# A nanobody against the Toprim domain of RecR

The starting design is a nanobody (VHH) that sits with its CDR2 and CDR3 loops against a helix and a neighboring strand of the Toprim domain of recombination protein RecR from Bacteroides fragilis. All structures here are computed models, and the binding outcomes are predicted from them rather than measured.

Target: SMVCVVENIRDVMAVEATQQYRGLYHVLGGVISPMDGVGPGDLQIESLVRRVAEGGINEVILALSTTMEGDTTNFYIYRKLEKMGVKLSVLARGVS

Starting design: QVQLVESGGGLVQAGGSLRLSCAASGFTLSSYGMAWFRRAPGKEREFVAYINALGDFIEYTDSVKGRFTISRDHAKNTVSLQMNSLRPEDTAVYYCAKFRIRNSRLYAYWGQGTRVTVSA

The predicted pose of the binder on its target:
């Protein structure tokens, strides 16, 4: 199955509105932002890793903001999941 | 065209130091997170160090913590890797990479690499 990773609960509504994804969600509670004092340990990243490690998830879809903070968070998640045999992709949330 | 060119590799004795440099052309590094990876002969590339666009988030693989330092210089449009206390197991081709997720895919842009050989 698939899981879509979002920053906050409001983002679930935004992803649903695109009609591109119908599946499970994982809410991080934010993005990595050293300026704001938010590190990886303040987010639901380790729980995401555990969820993937339990099996049954073959694709993790990243639907974080396209800001510098979102890109940092995407990289960190990639690093934590890279050796776990899951496909990582990004959900397109609109037209550019 | 977007290009990344690594330099600074060479032969060095164990315990020595090298400074690798990554220069970008065709784009400005300040907007991107940058990483160093390395590949020993016959092995897969492994992560070494990452620095985000602002320079305020840095991560190292465990085996190089305390010995390697990643930094960036916005004025020179470069990213560097200072490698101290080098060990034979650090021998590899080192690649600078721009990490990007685009068009529902994960992408990384790689340079051609610079060879580091650490003799016992």
């Amino acid at each position: 199955s698939m899981v879509c990773v979002v920053e906050n609960i409001r983002d679930v509504m935004a992803v649903e509105a695109t009609q591109q994804y119908r599946g499970l969600y994982h809410v991080l509670g934010g993005v990595i932002s050293p300026m704001d004092g938010v590190g990886p340990g303040d987010l639901q990243i380790e729980s995401l890793v555990r969820r993937v490690a339990e099996g049954g998830i073959n694709e993790v879809i990243l639907a974080l903001s396209t800001t510098m903070e979102g890109d940092t968070t995407n990289f960190y998640i990639y690093r934590k999941l890279e050796k776990m045999g899951v496909k990582l992709s990004v959900l397109a949330r609109g037209v550019s | 065209q977007v290009q990344l060119v690594e330099s600074g590799g060479g032969l060095v004795q164990a315990g020595g130091s090298l400074r690798l440099s990554c220069a970008a052309s065709g784009f400005t590094l300040s907007s991107y997170g940058m990483a160093w990876f390395r590949r020993a002969p016959g092995k897969e590339r492994e992560f070494v160090a990452y620095i985000n666009a602002l320079g305020d988030f840095i991560e190292y693989t465990d085996s190089v913590k305390g010995r390697f330092t990643i930094s960036r210089d916005h004025a020179k449009n470069t990213v560097s890797l200072q490698m101290n206390s080098l060990r034979p197991e650090d021998t590899a081709v080192y690649y600078c990479a721009k990490f990007r997720i685009r068009n529902s895919r994960l992408y990384a842009y790689w340079g051609q690499g610079t060879r580091v050989t650490v003799s016992a």

Numbering runs sequentially along each chain and follows no antibody scheme. The binder's Phe47, Tyr50 and Phe99 gather around target Phe75 on the helix. In CDR2, Asn52 hydrogen-bonds to target Thr72, and Phe57 lies against target Ile32, Pro34, Pro40, Thr72 and Tyr76. CDR3 reaches across target Tyr78 to Leu88 and Val90 on the strand.

Each variant is built from and compared with the reference, the best design so far.

## The helix face and its surrounding loops

Tyr50Arg replaces a CDR2 ring that rests on target Phe75. The variant is a far poorer predicted binder, and no reliable pose emerges. A flexible, charged side chain probably makes a poor partner for the target's phenyl ring.

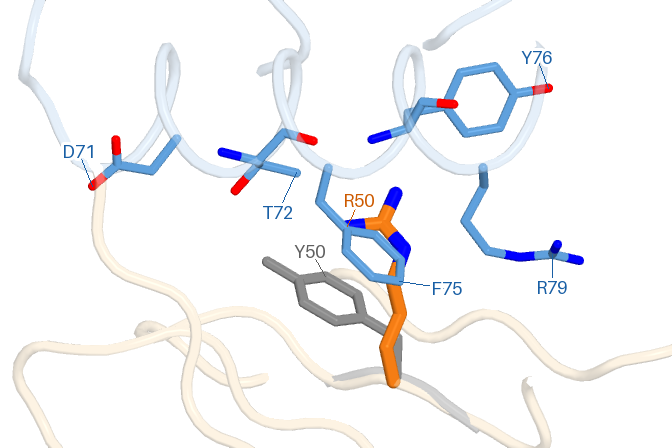
Tyr50Arg laid onto the reference pose, with the old side chain in gray, the new one in orange, and target residues including Thr72, Phe75 and Arg79 in blue. Each close-up shows one of several predicted models, with close polar atoms joined by dashes; the text counts only contacts that most of the models share.

Phe99Ile/Arg105Phe alters two CDR3 residues: Phe99 touches target Phe75 and Tyr78, while Arg105 has no consistent partner. The modelled interface deteriorates. Ile99 holds only Phe75, although Phe105 reaches target Leu62, Asn74, Phe75 and Tyr78. The added ring may not make up for the one removed.

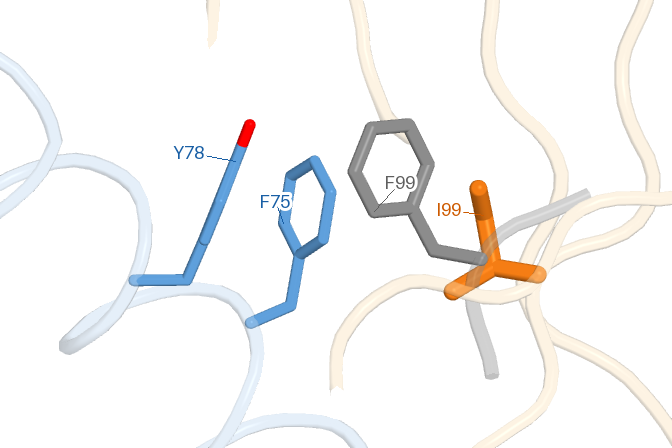
Phe99Ile beside target Phe75 and Tyr78.

Asn52Ser/Ser104Met changes the residues that hydrogen-bond to target Thr72 and to the backbone of target Val90, respectively. The pair is computed to be unfavorable. The binder cannot be placed with confidence, so disruption of either bond is only a possible cause.

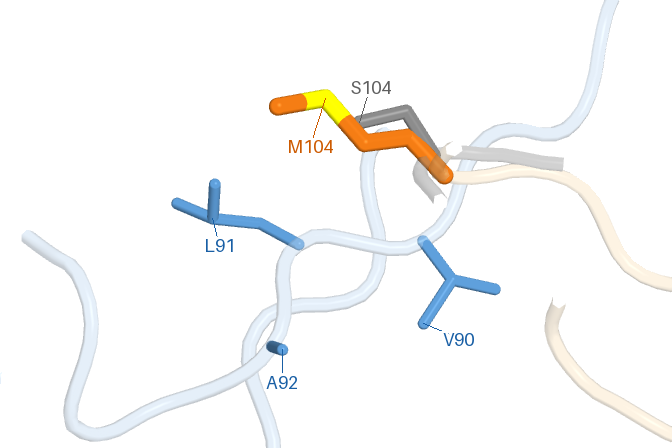
Ser104Met near target Val90, Leu91 and Ala92.

Ala108Trp puts a large ring at a CDR3 position with no lasting target contact. This variant is a better predicted binder and becomes the reference. Trp108 lies against target Phe75 and Tyr78 and hydrogen-bonds to the latter, probably covering aromatic surface that alanine cannot reach. Nearby, binder Ser104 now bonds backbone to backbone with target Val90, binder Leu106 also meets Val90, and binder Arg105 comes close to target Lys87.

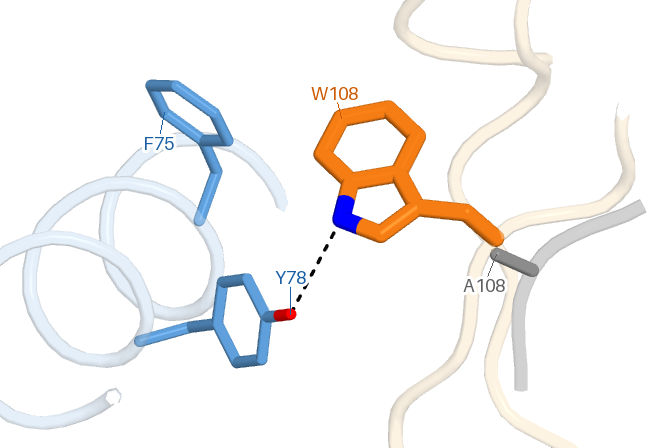
Ala108Trp with target Phe75 and Tyr78.

## The Met68 patch, the strand and the helix between them

In Leu54Gly/Arg105Met, the outgoing leucine touches target Met68 and the arginine sits near the like charge of target Lys87. The modelled interface improves, and both changes are carried forward. Gly54 only grazes Met68, while Met105 settles against target Leu88 and Ser89. Trading charge repulsion for nonpolar contact is a plausible reason, though neither change is tested alone.

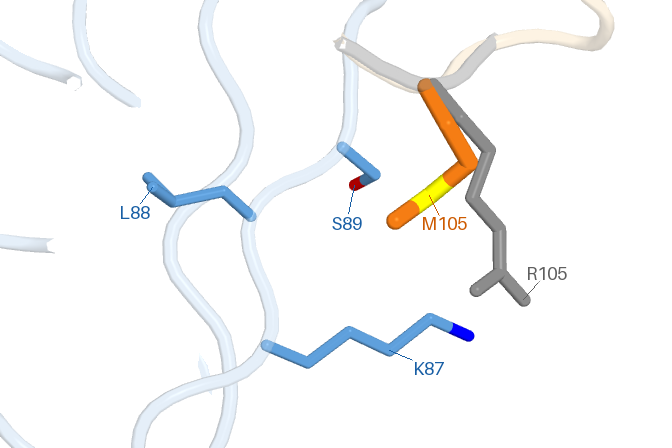
Arg105Met alongside target Lys87, Leu88 and Ser89.

Asp56Lys reverses the charge of a CDR2 residue lying against target Pro34. The result is a poorer predicted binder. Lys56 still touches Pro34, so the contacts leave the difference unexplained.

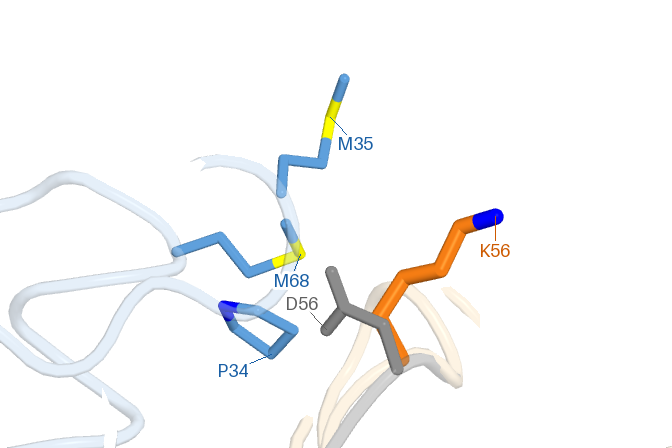
Asp56Lys near target Pro34, Met35 and Met68.

Asn52Leu/Ser104Tyr replaces the asparagine bonded to target Thr72 and the serine whose backbone pairs with target Val90. Together they are computed to be strongly unfavorable, and the model finds no dependable pose. Leucine's side chain cannot hydrogen-bond, and tyrosine may crowd the strand; either could be responsible.

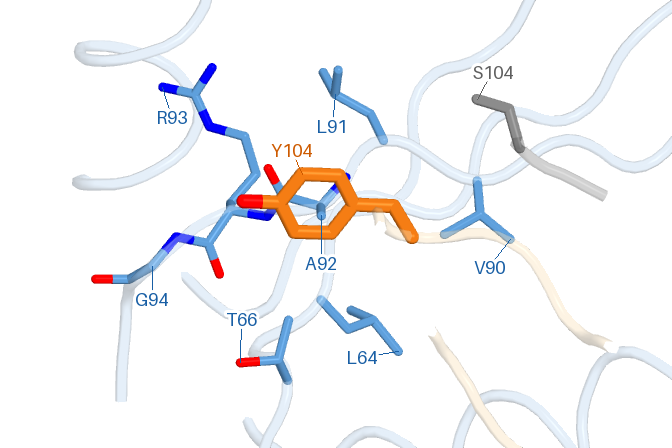
Ser104Tyr laid onto the reference pose, with target Leu64, Thr66 and Val90 through Gly94.

Phe99Leu changes only the ring that now meets target Asn74, Phe75 and Tyr78. The modelled interface deteriorates. Leu99 keeps both aromatic partners but loses Asn74. Binder Leu106 gains a backbone hydrogen bond to target Leu88, while binder Phe57 and Glu59 lose target Tyr76 and Phe75, respectively. As with isoleucine, a branched side chain seems to fill this site less well than a flat ring.

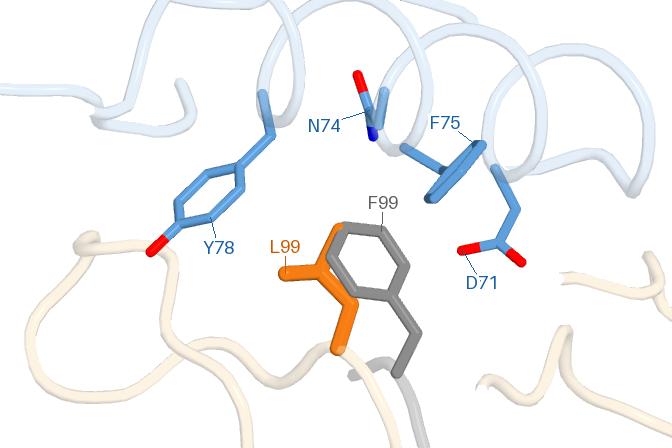
Phe99Leu among target Asp71, Asn74, Phe75 and Tyr78.

Ser104Lys/Leu106Trp enlarges both the serine paired with target Val90 and the leucine touching target Tyr78 and Val90. This is a much poorer predicted binder. The backbone bond survives, and Trp106 adds target Leu62, Asn74 and Leu88, but binder Phe57 loses target Pro34 and binder Phe99 loses Asn74. The extra bulk may gain local contact at the cost of the overall fit.

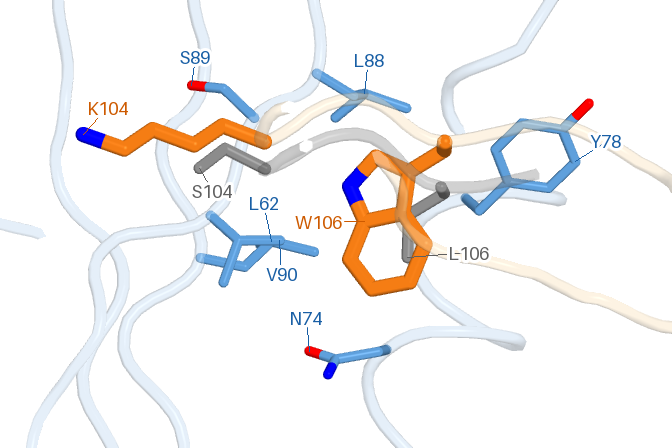
Ser104Lys/Leu106Trp with target Leu62, Asn74, Tyr78 and Leu88 through Val90.

Gly54Thr/Ser104Gly adds a side chain where the binder skims target Met68 and removes one where it pairs with target Val90. The combination is computed to be unfavorable. Thr54 hardly reaches Met68 and Gly104 keeps the backbone bond, so the contacts offer no clear cause. Glycine might leave CDR3 too flexible.

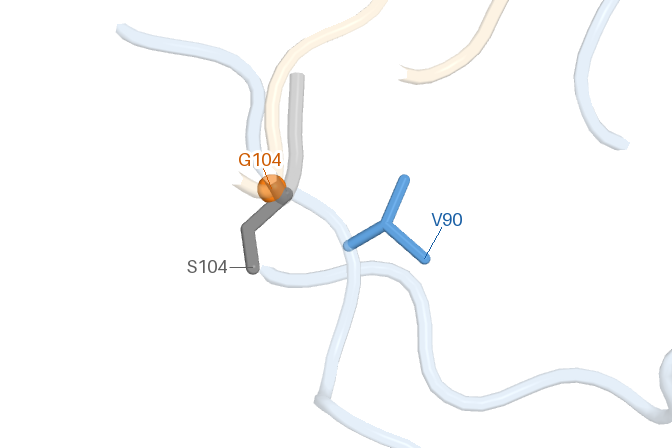
Ser104Gly opposite target Val90.

Ser31Asn/Trp108Leu changes a CDR1 serine with no regular target contact and the tryptophan on target Phe75 and Tyr78. The modelled interface deteriorates sharply. Asn31 remains unengaged, and Leu108 touches Tyr78 without the hydrogen bond or the Phe75 contact. Binder Phe57 and Glu59 also leave Phe75, and binder Met105 leaves target Leu88, although binder Ala35 reaches Phe75 and Glu59 forms a salt bridge with target Arg79. Loss of the indole ring is the likelier cause, given its earlier benefit alone.

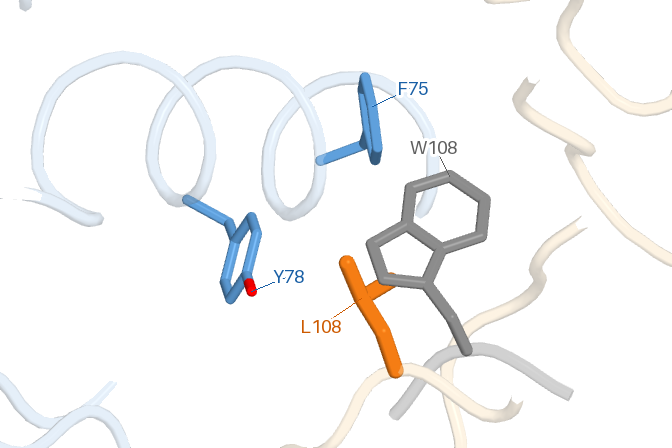
Trp108Leu with target Phe75 and Tyr78.

Ala53Leu/Leu106Gly enlarges the alanine against target Met68 and strips away the side chain spanning target Tyr78 and Val90. A far poorer predicted binder results, with no trustworthy pose. Crowding in CDR2, a gap under CDR3, or both could account for it.

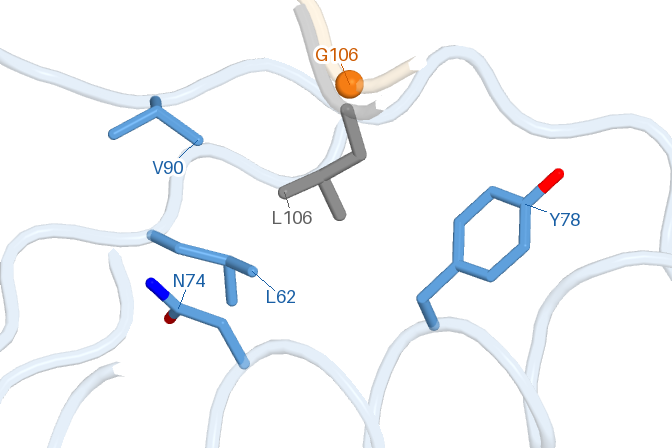
Leu106Gly amid target Leu62, Asn74, Tyr78 and Val90.

Ala53Arg changes that same neighbor of target Met68 on its own. It is computed to be unfavorable, even though Arg53 retains Met68 and forms a salt bridge with target Asp71. The ion pair may not repay the cost of confining a long side chain and shedding its water.

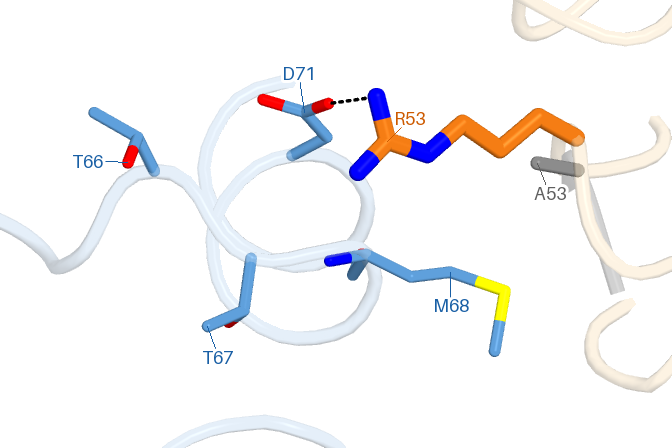
Ala53Arg near target Thr66, Thr67, Met68 and Asp71.

## Around target Thr72, Phe75 and Tyr78

Tyr50Lys exchanges the ring on target Phe75 for a positively charged chain. The modelled interface deteriorates severely, leaving the binder's placement uncertain. The parallel with arginine suggests that a cation cannot stand in for this aromatic contact.

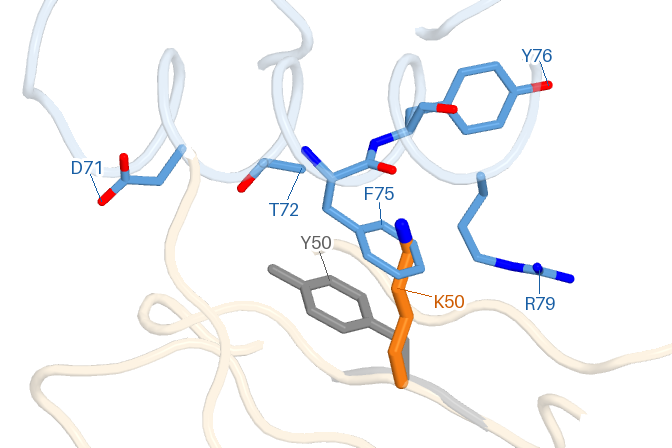
Tyr50Lys laid onto the reference pose, near target Thr72, Phe75 and Arg79.

Tyr107Gly removes a CDR3 ring that makes no sustained contact with the target. The change is computed to be favorable and joins the reference. Gly107 only brushes target Tyr78; binder Leu106 gains target Asn74, and binder Phe57 loses target Tyr76. The benefit is probably indirect, with glycine letting its neighbors settle against the helix.

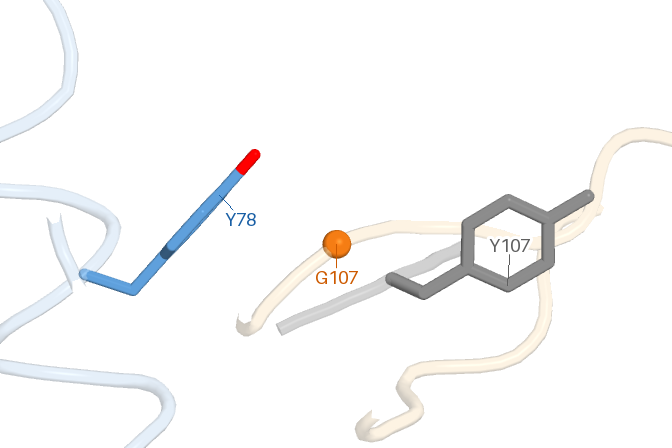
Tyr107Gly beside target Tyr78.

Tyr50Trp offers target Phe75 a larger aromatic partner in place of tyrosine. The variant is a poorer predicted binder. Trp50 keeps Phe75 and adds target Thr72, while binder Phe57 shifts from Phe75 to target Tyr76. A ring seems to preserve the pose, but this one may displace its neighbor.

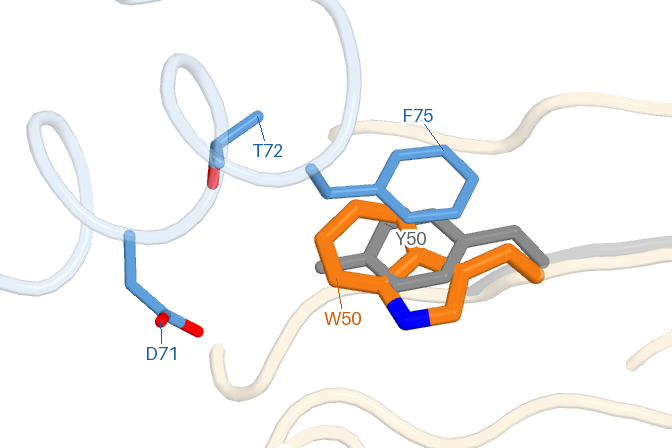
Tyr50Trp with target Asp71, Thr72 and Phe75.

Tyr50Ala/Ser104Phe trims the tyrosine on target Phe75 and enlarges the serine paired with target Val90. This pair is computed to be highly unfavorable and yields no convincing pose. Lost aromatic contact and crowding at the strand both fit earlier variants, but cannot be separated here.

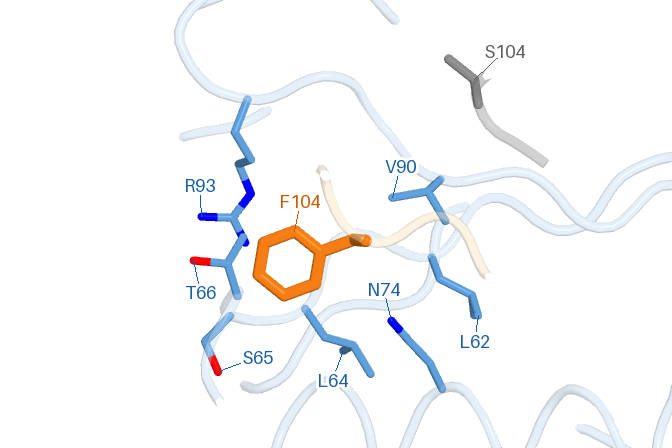
Ser104Phe laid onto the reference pose, among target residues including Leu62, Leu64, Asn74 and Val90.

Asn52Gln adds a methylene to the amide side chain that hydrogen-bonds to target Thr72. The modelled interface deteriorates greatly. Gln52 keeps the bond and presses against target Met68 and Thr72, while binder Phe99 gains target Asp71 and binder Phe57 loses target Phe75. These contacts hardly explain so large an effect, though the longer reach may push CDR2 out of position.

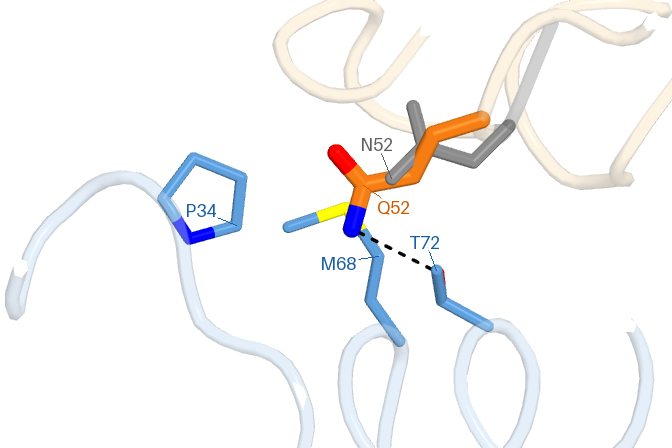
Asn52Gln near target Pro34, Met68 and Thr72.

## The whole interface

The best design overall carries Leu54Gly/Arg105Met/Tyr107Gly/Ala108Trp. It is a far better predicted binder than the starting design, and its interface is modelled with confidence.

Final design: QVQLVESGGGLVQAGGSLRLSCAASGFTLSSYGMAWFRRAPGKEREFVAYINAGGDFIEYTDSVKGRFTISRDHAKNTVSLQMNSLRPEDTAVYYCAKFRIRNSMLGWYWGQGTRVTVSA

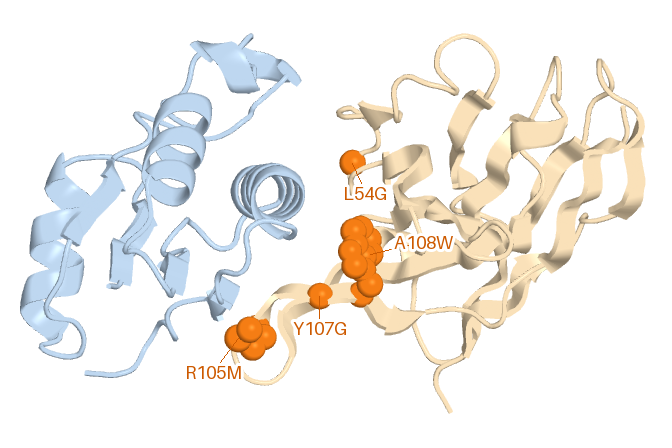
The final complex, with the target in pale blue, the binder in pale orange, and side chains that differ from the start as orange spheres.

The predictions favor an aromatic cover over target Phe75 and Tyr78, supplied by binder Tyr50, Phe99 and Trp108. Binder Phe47 and Phe57 also touch Phe75, though neither is varied. In CDR2, they favor the short amide of Asn52 for bonding to target Thr72, a small residue at 53, and aspartate over lysine at 56. In CDR3, glycine is preferred to tyrosine at 107. Along the target strand, the favored arrangement is a compact Ser104 with nonpolar Met105 and Leu106, although the evidence for these, as for Gly54, comes only from paired changes.

The models argue against positive charge at binder positions 50, 53 and 56, aliphatic replacements for the central rings, and extra bulk at 50 and 52, and probably at 104 and 106. An added contact or salt bridge is not enough to improve predicted binding, particularly when it disturbs the fit around the helix.